# Shaping a minibinder for a GYD domain protein

The target was a GYD domain-containing protein from Rhodospirillales, and the starting design was a helical minibinder of 90 residues. Every structure and binding outcome here was computed, and none was measured.

Target sequence: MRYILLGKLDPEWAGRQRERVSAAREKAKELGIEIQAVYYTHGPYDFIALISASDPYVVEAFALWYLKKKFGRIEASPALDESAMADAVDRI

Starting binder: NNIFIFLDILEEVLDDEDDNYEVLYRAAKFLKGSKYAKIFFKVAYEVFGVDLEELFSYASDEEIKEFFSGISSEEFKRFVKAFKEEVKNA

Folding the sequences together gives this model.
């Protein structure tokens, strides 16, 4: 299932992006999370990530770990593409 | 069972009481909103001796975080172990 992650980065890691990203990608791999795209943004969030994961428990586990490492805070939402949205509407 | 993956990570990240209350608060809110909410509140009562469901109904976010700041690493490990057993028996 696909998720959108909206992240805010902790200032502690502002000069250490390579280390943070490497650790996060390793943890994602451990949890079976596929990182499909990451975009750094200007606005209320510092990054947006598109990921694939088996269920919300795995995604929340990643977010808890991210918080504990003091990398930042992640809000996760299930994401439907256009065909998945059409299928969900048809089942209503 | 991906609830066990979640609980394993939660147990892994909670090795220090000083930094744990934010993580515990987030985990509690997630479990409270999950299909495991009844197990969560039952085990929390058995291990912590507190009716967390009642606490969530009236307390501020800061009061709930303060409660979690008082949970020892040993108490938390007992909670996770008891939670896993309840899920296995469900």
């Amino acid at each position: 299932m696909r998720y959108i992650l909206l992240g805010k980065l902790d200032p502690e890691w502002a000069g250490r992006q390579r280390e943070r990203v490497s650790a996060a990608r390793e943890k994602a791999k451990e949890l079976g999370i596929e990182i499909q795209a990451v975009y750094y943004t200007h606005g209320p969030y510092d990054f947006i990530a598109l990921i694939s994961a088996s269920d919300p428990y795995v995604v929340e586990a990643f977010a808890l770990w991210y918080l504990k490492k003091k990398f930042g805070r992640i809000e996760a939402s299930p994401a439907l593409d256009e065909s998945a949205m059409a299928d969900a509407v048809d089942r209503i | 069972n991906n609830i066990f993956i979640f609980l394993d990570i939660l147990e892994e990240v909670l090795d220090d009481e000083d930094d744990n209350y934010e993580v515990l608060y987030r985990a509690a809110k997630f479990l409270k909103g999950s299909k495991y909410a009844k197990i969560f509140f039952k085990v929390a009562y058995e291990v912590f001796g507190v009716d967390l469901e009642e606490l969530f109904s009236y307390a501020s976010d800061e009061e709930i975080k303060e409660f979690f700041s008082g949970i020892s690493s040993e108490e938390f490990k007992r909670f996770v172990k008891a939670f896993k057993e309840e899920v296995k028996n469900a």

The binder laid its first two helices against a target helix running from Pro56 to Lys68. Binder Phe6, Val13, Val23 and Phe30 covered its nonpolar surface, including Tyr57, Ala61 and Leu64. Binder Arg26 paired with target Glu60, while an acidic loop between the binder helices faced target Lys68 and Lys70.

Each mutant was built on, and compared with, the incumbent, meaning the best design so far. Substituted residues always belong to the binder.

## Mutant 1

Phe6 to Tyr altered a residue resting on target Tyr57, Glu60, Ala61 and Leu64. Asp15 to Arg and Asn20 to Gly replaced partners of target Lys68, and Arg26 to Glu replaced the partner of target Glu60. Predicted affinity decreased sharply. Tyr6 kept its contacts, but Arg15 and Gly20 held none. Glu26 turned to target Arg73, giving up the arginine's packing and its hydrogen bond to the target Ile74 backbone. The charge reversals are plausible culprits.

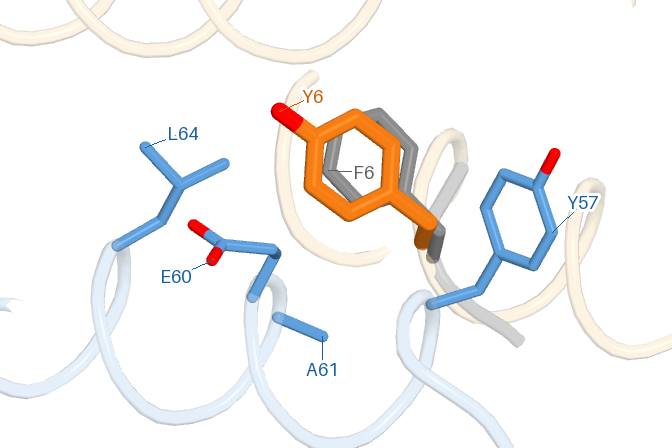
Phe6 to Tyr beside target Tyr57, Glu60, Ala61 and Leu64, with the old side chain gray, the new one orange and target residues blue. Throughout, dashed lines are the polar contacts of just the one model drawn; some don't hold up in repeat predictions, and the text doesn't count them.

## Mutant 2

Asn2 to Arg changed a hydrogen-bonding partner of target Ser54 and Asp55, and Phe30 to Leu changed a ring lying on target Tyr57 and Glu60. The modelled interface deteriorated badly. Although Arg2 gained a salt bridge to Asp55 and Leu30 kept its neighbours, binder Ala27 left target Leu64. Perhaps the smaller leucine seated the second helix less well.

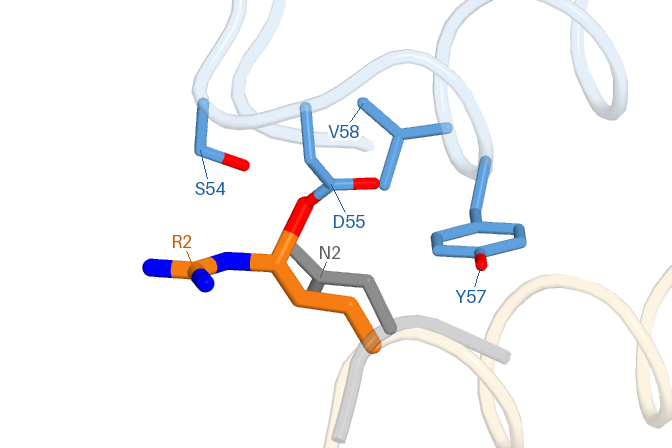
Asn2 to Arg near target Ser54 and Asp55.

## Mutant 3

Asn2 to Val, Glu12 to Met, Arg26 to Glu and Phe30 to Pro replaced residues touching target Asp55, Lys27, Glu60 and Tyr57, respectively. This was expected to be a much weaker binder, and no reliable binding arrangement emerged. Proline may have disrupted the second helix, compounding the charge reversal.

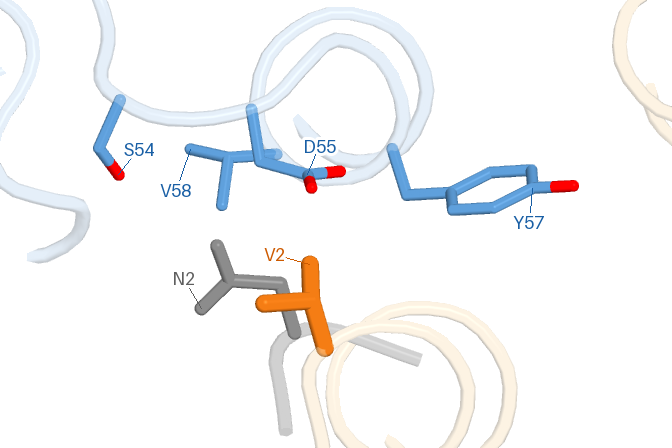
Asn2 to Val near target Asp55 and Val58.

## Mutant 4

Asn2 to Asp was made beside target Asp55, and Asn20 to Ser at a hydrogen bond to target Lys68. Predicted affinity decreased. Asp2 put a negative charge next to another, and the shorter Ser20 lost its bond. Either could account for the decline.

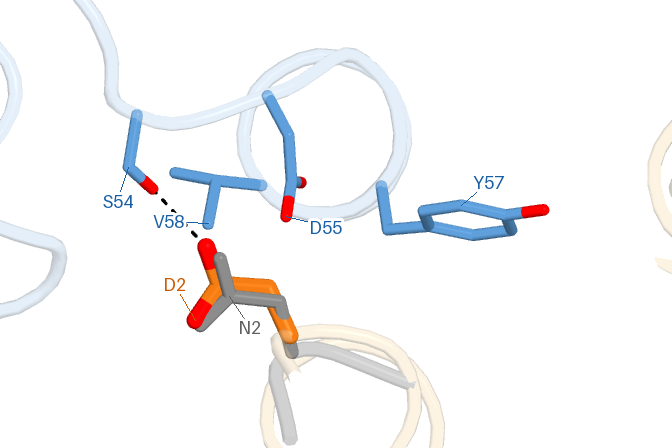
Asn2 to Asp near target Ser54 and Asp55.

## Mutant 5

Ile3 to Val and Tyr36 to Phe flanked target Tyr57. They came with Ile9 to Met, at target Leu31 and Ala61, and Arg26 to Leu, at target Glu60. The modelled interface deteriorated greatly. The Tyr57 contacts survived and Met9 reached target Trp65, but Leu26 only grazed the surface. Losing arginine's reach and polar bonds probably hurt.

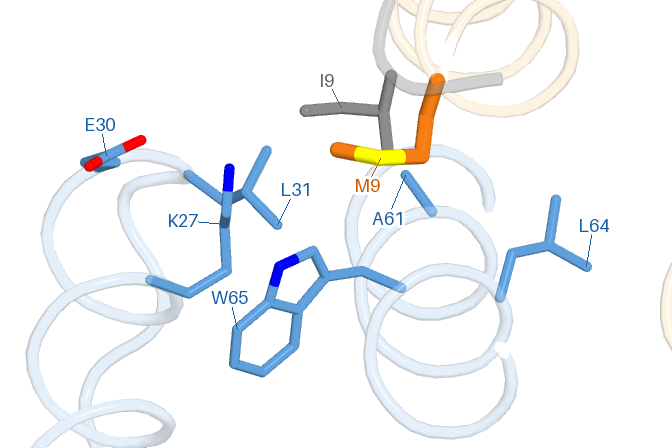
Ile9 to Met among target Lys27, Leu31, Ala61 and Trp65.

## Mutant 6

Phe6 to Met, Ile9 to Val and Val13 to Leu reworked the first helix where it covered target Ala61, Leu64 and Trp65. Phe67 to Leu lay away from the interface. Predicted affinity increased, and all four substitutions entered the new incumbent. Met6 kept the ring's partners, Val9 retained Ala61, and Leu13 added Leu64. The nonpolar face may have fitted better, though no single change can take the credit.

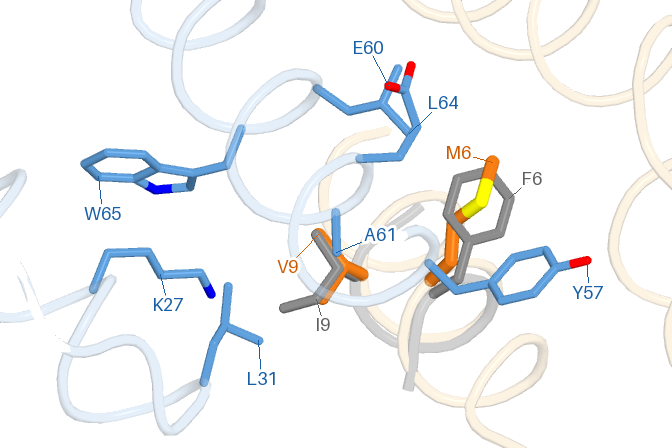
Phe6 to Met and Ile9 to Val over target Tyr57, Ala61 and Leu64.

## Mutant 7

Arg26 to Leu replaced the residue spanning target Glu60, Leu64, Leu67 and Ile74, while Tyr36 to Trp enlarged a ring on target Tyr57. The result was expected to be a far weaker binder. Trp36 added a hydrogen bond to Tyr57, but Leu26 held only Leu67. The missing salt bridge and backbone bond likely outweighed that gain.

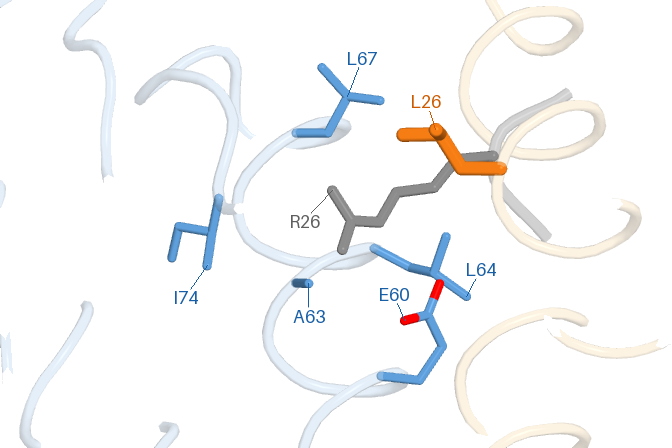
Arg26 to Leu near target Glu60, Leu67 and Ile74.

## Mutant 8

Asn2 to Asp, Leu13 to Ile, Arg26 to Glu and Phe30 to Val changed contacts with target Asp55, Leu64, Glu60 and Pro56, respectively. Predicted affinity decreased. Ile13 lost Leu64, Val30 lost Pro56, and Glu26 again paired with target Arg73. Thinner packing and acids placed near target acids may both have contributed.

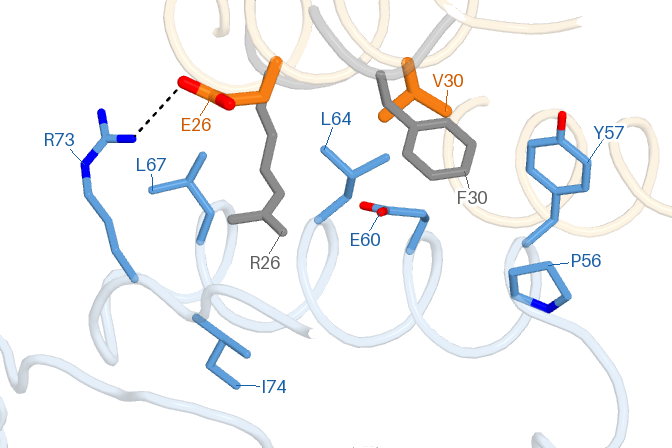
Arg26 to Glu and Phe30 to Val near target Tyr57, Glu60 and Arg73.

## Mutant 9

Ile3 to Val and Ser34 to Val bordered target Tyr57. Leu13 to Arg sat against target Trp65 and Lys68, and Arg26 to Gln at target Glu60. The modelled interface deteriorated severely, leaving the binder's placement uncertain. Arg13 may have repelled Lys68, and neutral glutamine cannot form a salt bridge.

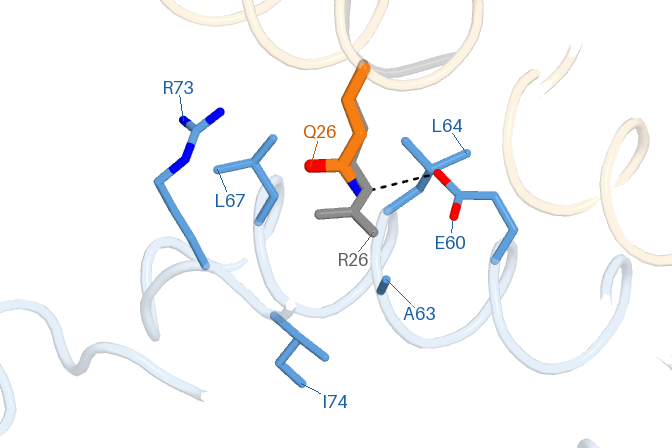
Arg26 to Gln near target Glu60, Leu64 and Ile74.

## Mutant 10

Leu13 to Met and Val23 to Tyr altered residues sharing target Leu64 and Lys68. Tyr36 to Leu, at target Tyr57, and the noncontacting Lys65 to Asp accompanied them. Predicted affinity decreased steeply. Met13 lost target Trp65, Tyr23 lost Leu64, and Leu36 scarcely reached Tyr57. Tyrosine may be too bulky for position 23.

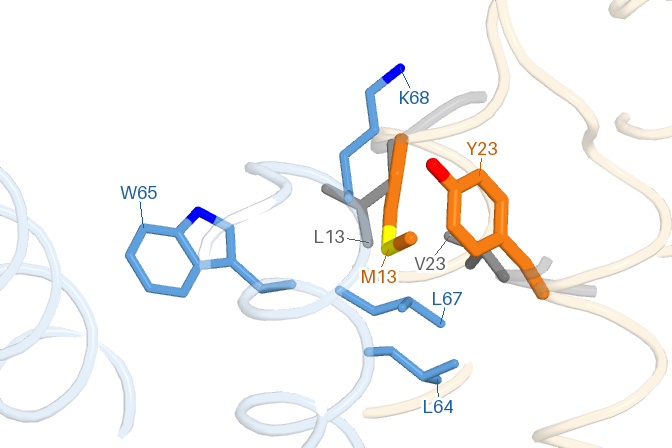
Val23 to Tyr and Leu13 to Met around target Leu64, Trp65 and Lys68.

## Mutant 11

Asp19 to Leu replaced an acid paired with target Lys68 and Lys70, and Asn20 to Gln lengthened a residue brushing Lys68. A much weaker binder was expected. Leu19 settled on target Leu67 and Gln20 made no lasting contact, while binder Met6 lost target Leu64 and Leu13 lost target Trp65. A greasy loop residue may have pulled the first helix out of position.

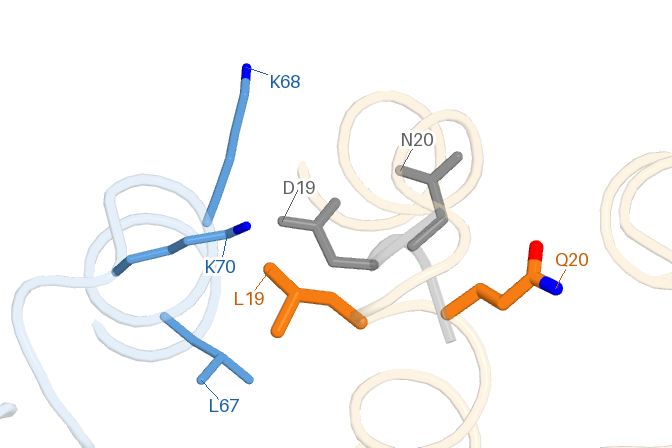
Asp19 to Leu and Asn20 to Gln near target Leu67, Lys68 and Lys70.

## Mutant 12

Asp19 to Ile changed the same acid. It was joined by Ala27 to Asn at target Leu64, Phe30 to Ile at target Pro56 and Tyr57, and Lys65 to Tyr outside the interface. The modelled interface deteriorated markedly. Ile19 found target Leu67 and the first helix's contacts shifted as with Leu19, suggesting a shared cause. Polar Asn27 also lost Leu64, and Ile30 lost Pro56.

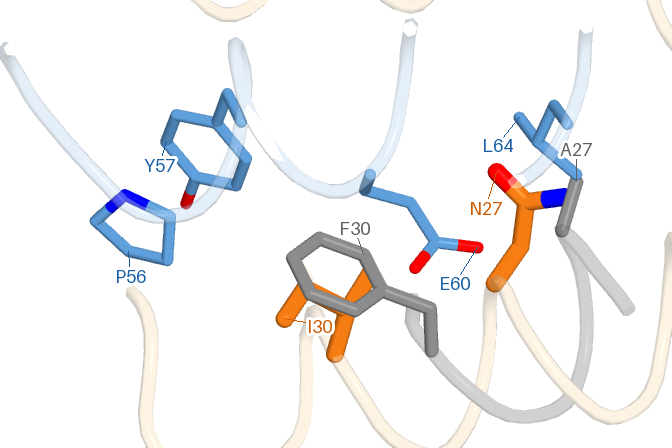
Phe30 to Ile and Ala27 to Asn near target Pro56, Tyr57 and Leu64.

## Mutant 13

Asn2 to Gly removed a side chain at target Asp55, and Val23 to Ile enlarged one at target Leu64, Leu67 and Lys68. Gly33 to Arg and Ala44 to Ser involved no steady contacts. Predicted affinity was essentially unchanged, so the incumbent stayed. Gly2 only skimmed the target, and Ile23 kept Leu67 and Lys68. Both changes seemed tolerable in this combination.

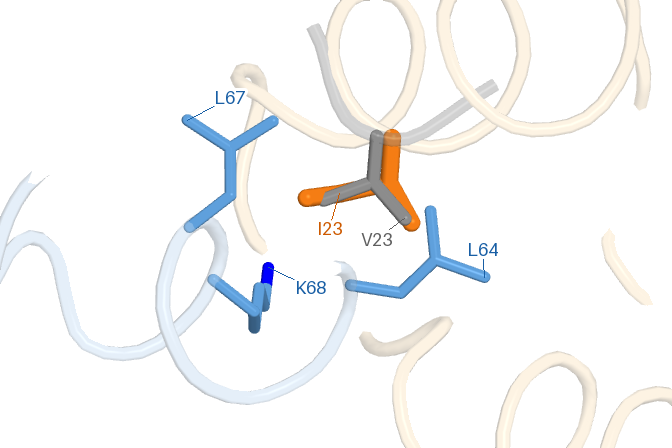
Val23 to Ile against target Leu64, Leu67 and Lys68.

## Mutant 14

Asp15 to Tyr replaced a salt-bridge partner of target Lys68, and Tyr36 to Val replaced a ring on target Tyr57. Predicted affinity decreased substantially. Neither new residue held the target, and binder Asp19 also let go of Lys68. Loosening both ends of the interface probably mattered.

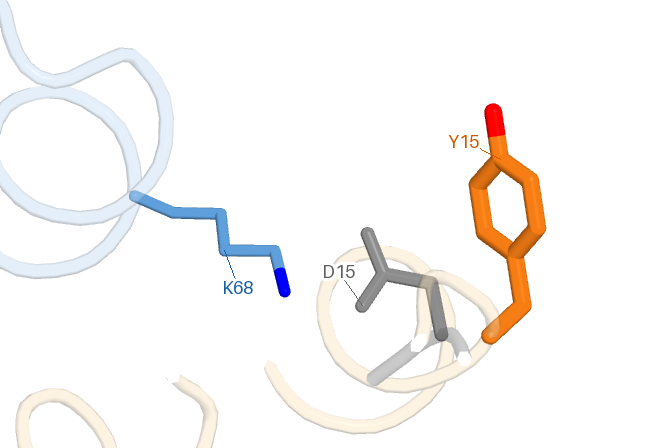
Asp15 to Tyr near target Lys68.

## Mutant 15

Met6 to Arg changed the residue over target Ala61 and Leu64. Asp15 to Pro, Glu17 to Asp and Val23 to Thr all lay near target Lys68. The modelled interface deteriorated drastically, with no dependable docking. Burying a charge at position 6 is one likely cause.

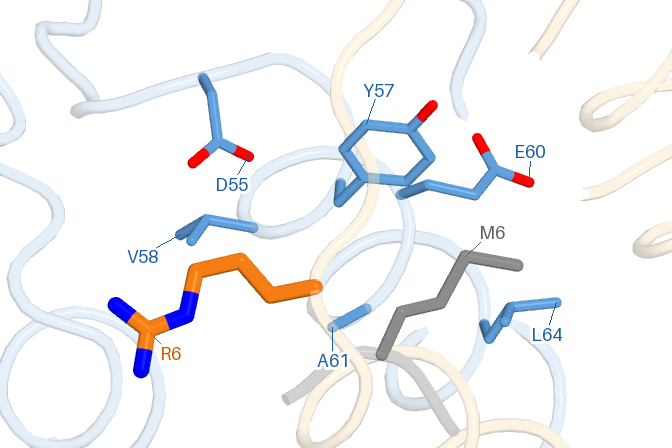
Met6 to Arg, laid onto the earlier design's pose, near target Tyr57, Ala61 and Leu64.

## Mutant 16

Met6 to Phe and Leu13 to Val restored starting residues at contacts with target Leu64. Asp19 to Gly removed the acid facing target Lys68 and Lys70, and Tyr21 to Glu changed a noncontacting residue. Predicted affinity held about level, and the incumbent remained. Phe6 matched methionine's contacts and Val13 lost Leu64. The backbone of binder Asp16 and Asp18 now hydrogen-bonded to Lys68, perhaps compensating for the lost salt bridges.

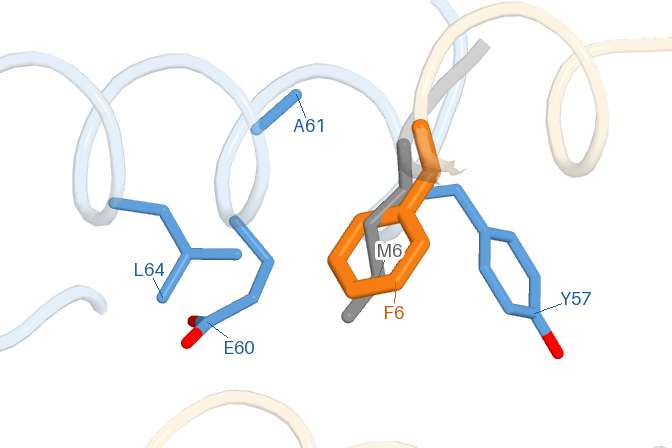
Met6 to Phe over target Tyr57, Glu60, Ala61 and Leu64.

## Mutant 17

Ile3 to Leu, Val9 to Trp, Leu13 to Tyr and Ala27 to Arg changed residues resting on target Tyr57, Ala61, Trp65 and Leu64, respectively. This was expected to be a far weaker binder, and no trustworthy complex was predicted. So much added bulk probably kept the helices from meeting.

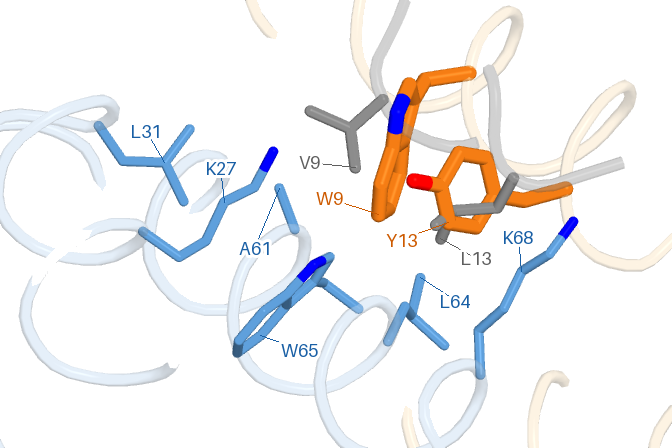
Leu13 to Tyr and Val9 to Trp near target Ala61, Leu64 and Trp65.

## Mutant 18

Leu13 to Lys sat at target Leu64, Trp65 and Lys68, and Asp19 to Thr at target Lys68 and Lys70. Ser34 to Val and Lys35 to Arg were on the fringe of target Tyr57. Predicted affinity decreased. Thr19 leaned on Lys70 without a salt bridge, and Lys13 gave up nearly all the leucine's packing. Positive charge likely suits this spot poorly.

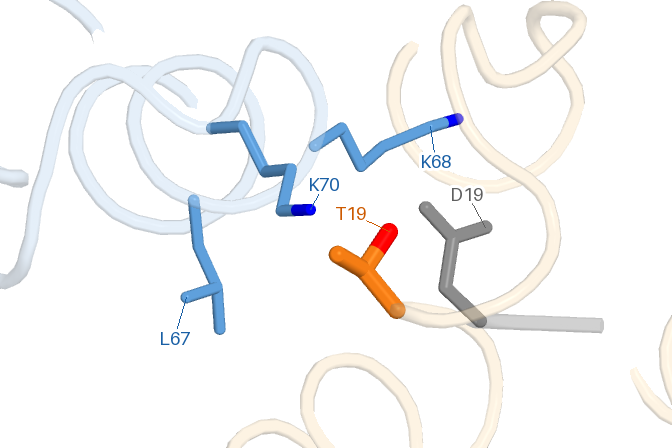
Asp19 to Thr near target Lys68 and Lys70.

## Mutant 19

Asn2 to Gly removed the side chain touching target Asp55 and Val58, and Phe76 to Leu changed a residue away from the target. The modelled interface improved, and both substitutions were kept. Gly2 bonded to Asp55 through its backbone, binder Ser34 settled on target Tyr57, and binder Asp16 and Asp18 took over the salt bridges to target Lys68. Glycine may allow a closer approach, but it also appeared in the neutral mutant 13, so Leu76 could have contributed indirectly.

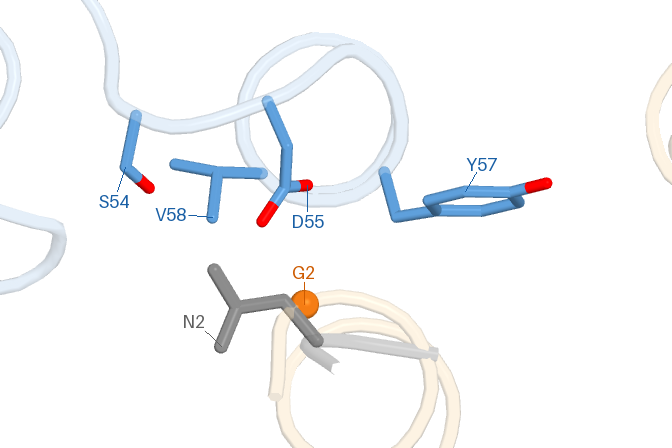
Asn2 to Gly near target Asp55 and Val58.

## What this target wants

The best design overall was mutant 19, which carried Gly2, Met6, Val9, Leu13, Leu67 and Leu76 on the starting binder. It had a confidently modelled interface and higher predicted affinity than the start.

Final binder: NGIFIMLDVLEELLDDEDDNYEVLYRAAKFLKGSKYAKIFFKVAYEVFGVDLEELFSYASDEEIKELFSGISSEELKRFVKAFKEEVKNA

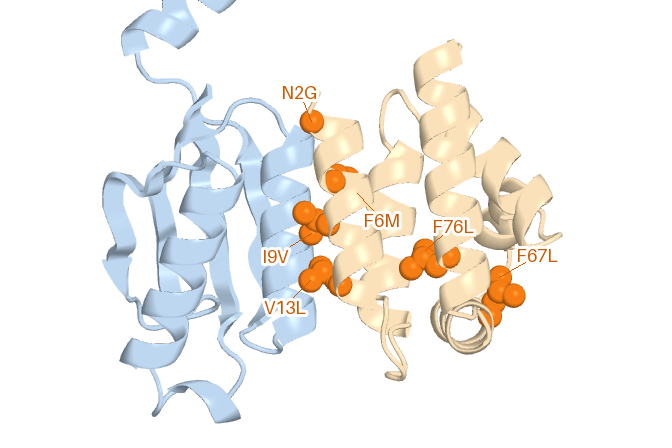
The final complex, with the target pale blue, the binder pale orange and side chains that differ from the start as orange spheres.

Substitutions always came in groups, so advice on single positions is inferred. The predictions favor a closely fitted nonpolar face along the target helix: Met or Phe at binder position 6, a modest aliphatic residue at 9, Leu or Val at 13, Val or Ile at 23, and Ala at 27. Around target Tyr57, they favor keeping binder Ile3, Phe30 and Tyr36.

They also favor binder Arg26, whose long chain lay on target Leu64 and Leu67 while its tip engaged Glu60 and the Ile74 backbone. Every mutant that replaced it lost predicted affinity. An acidic binder loop suited target Lys68, although the particular aspartate involved could vary, and glycine suited binder position 2.

The models argue against acids at binder positions 2 and 26, positive charges at 6 and 13, large rings at 9, 13 and 23, and greasy side chains at 19.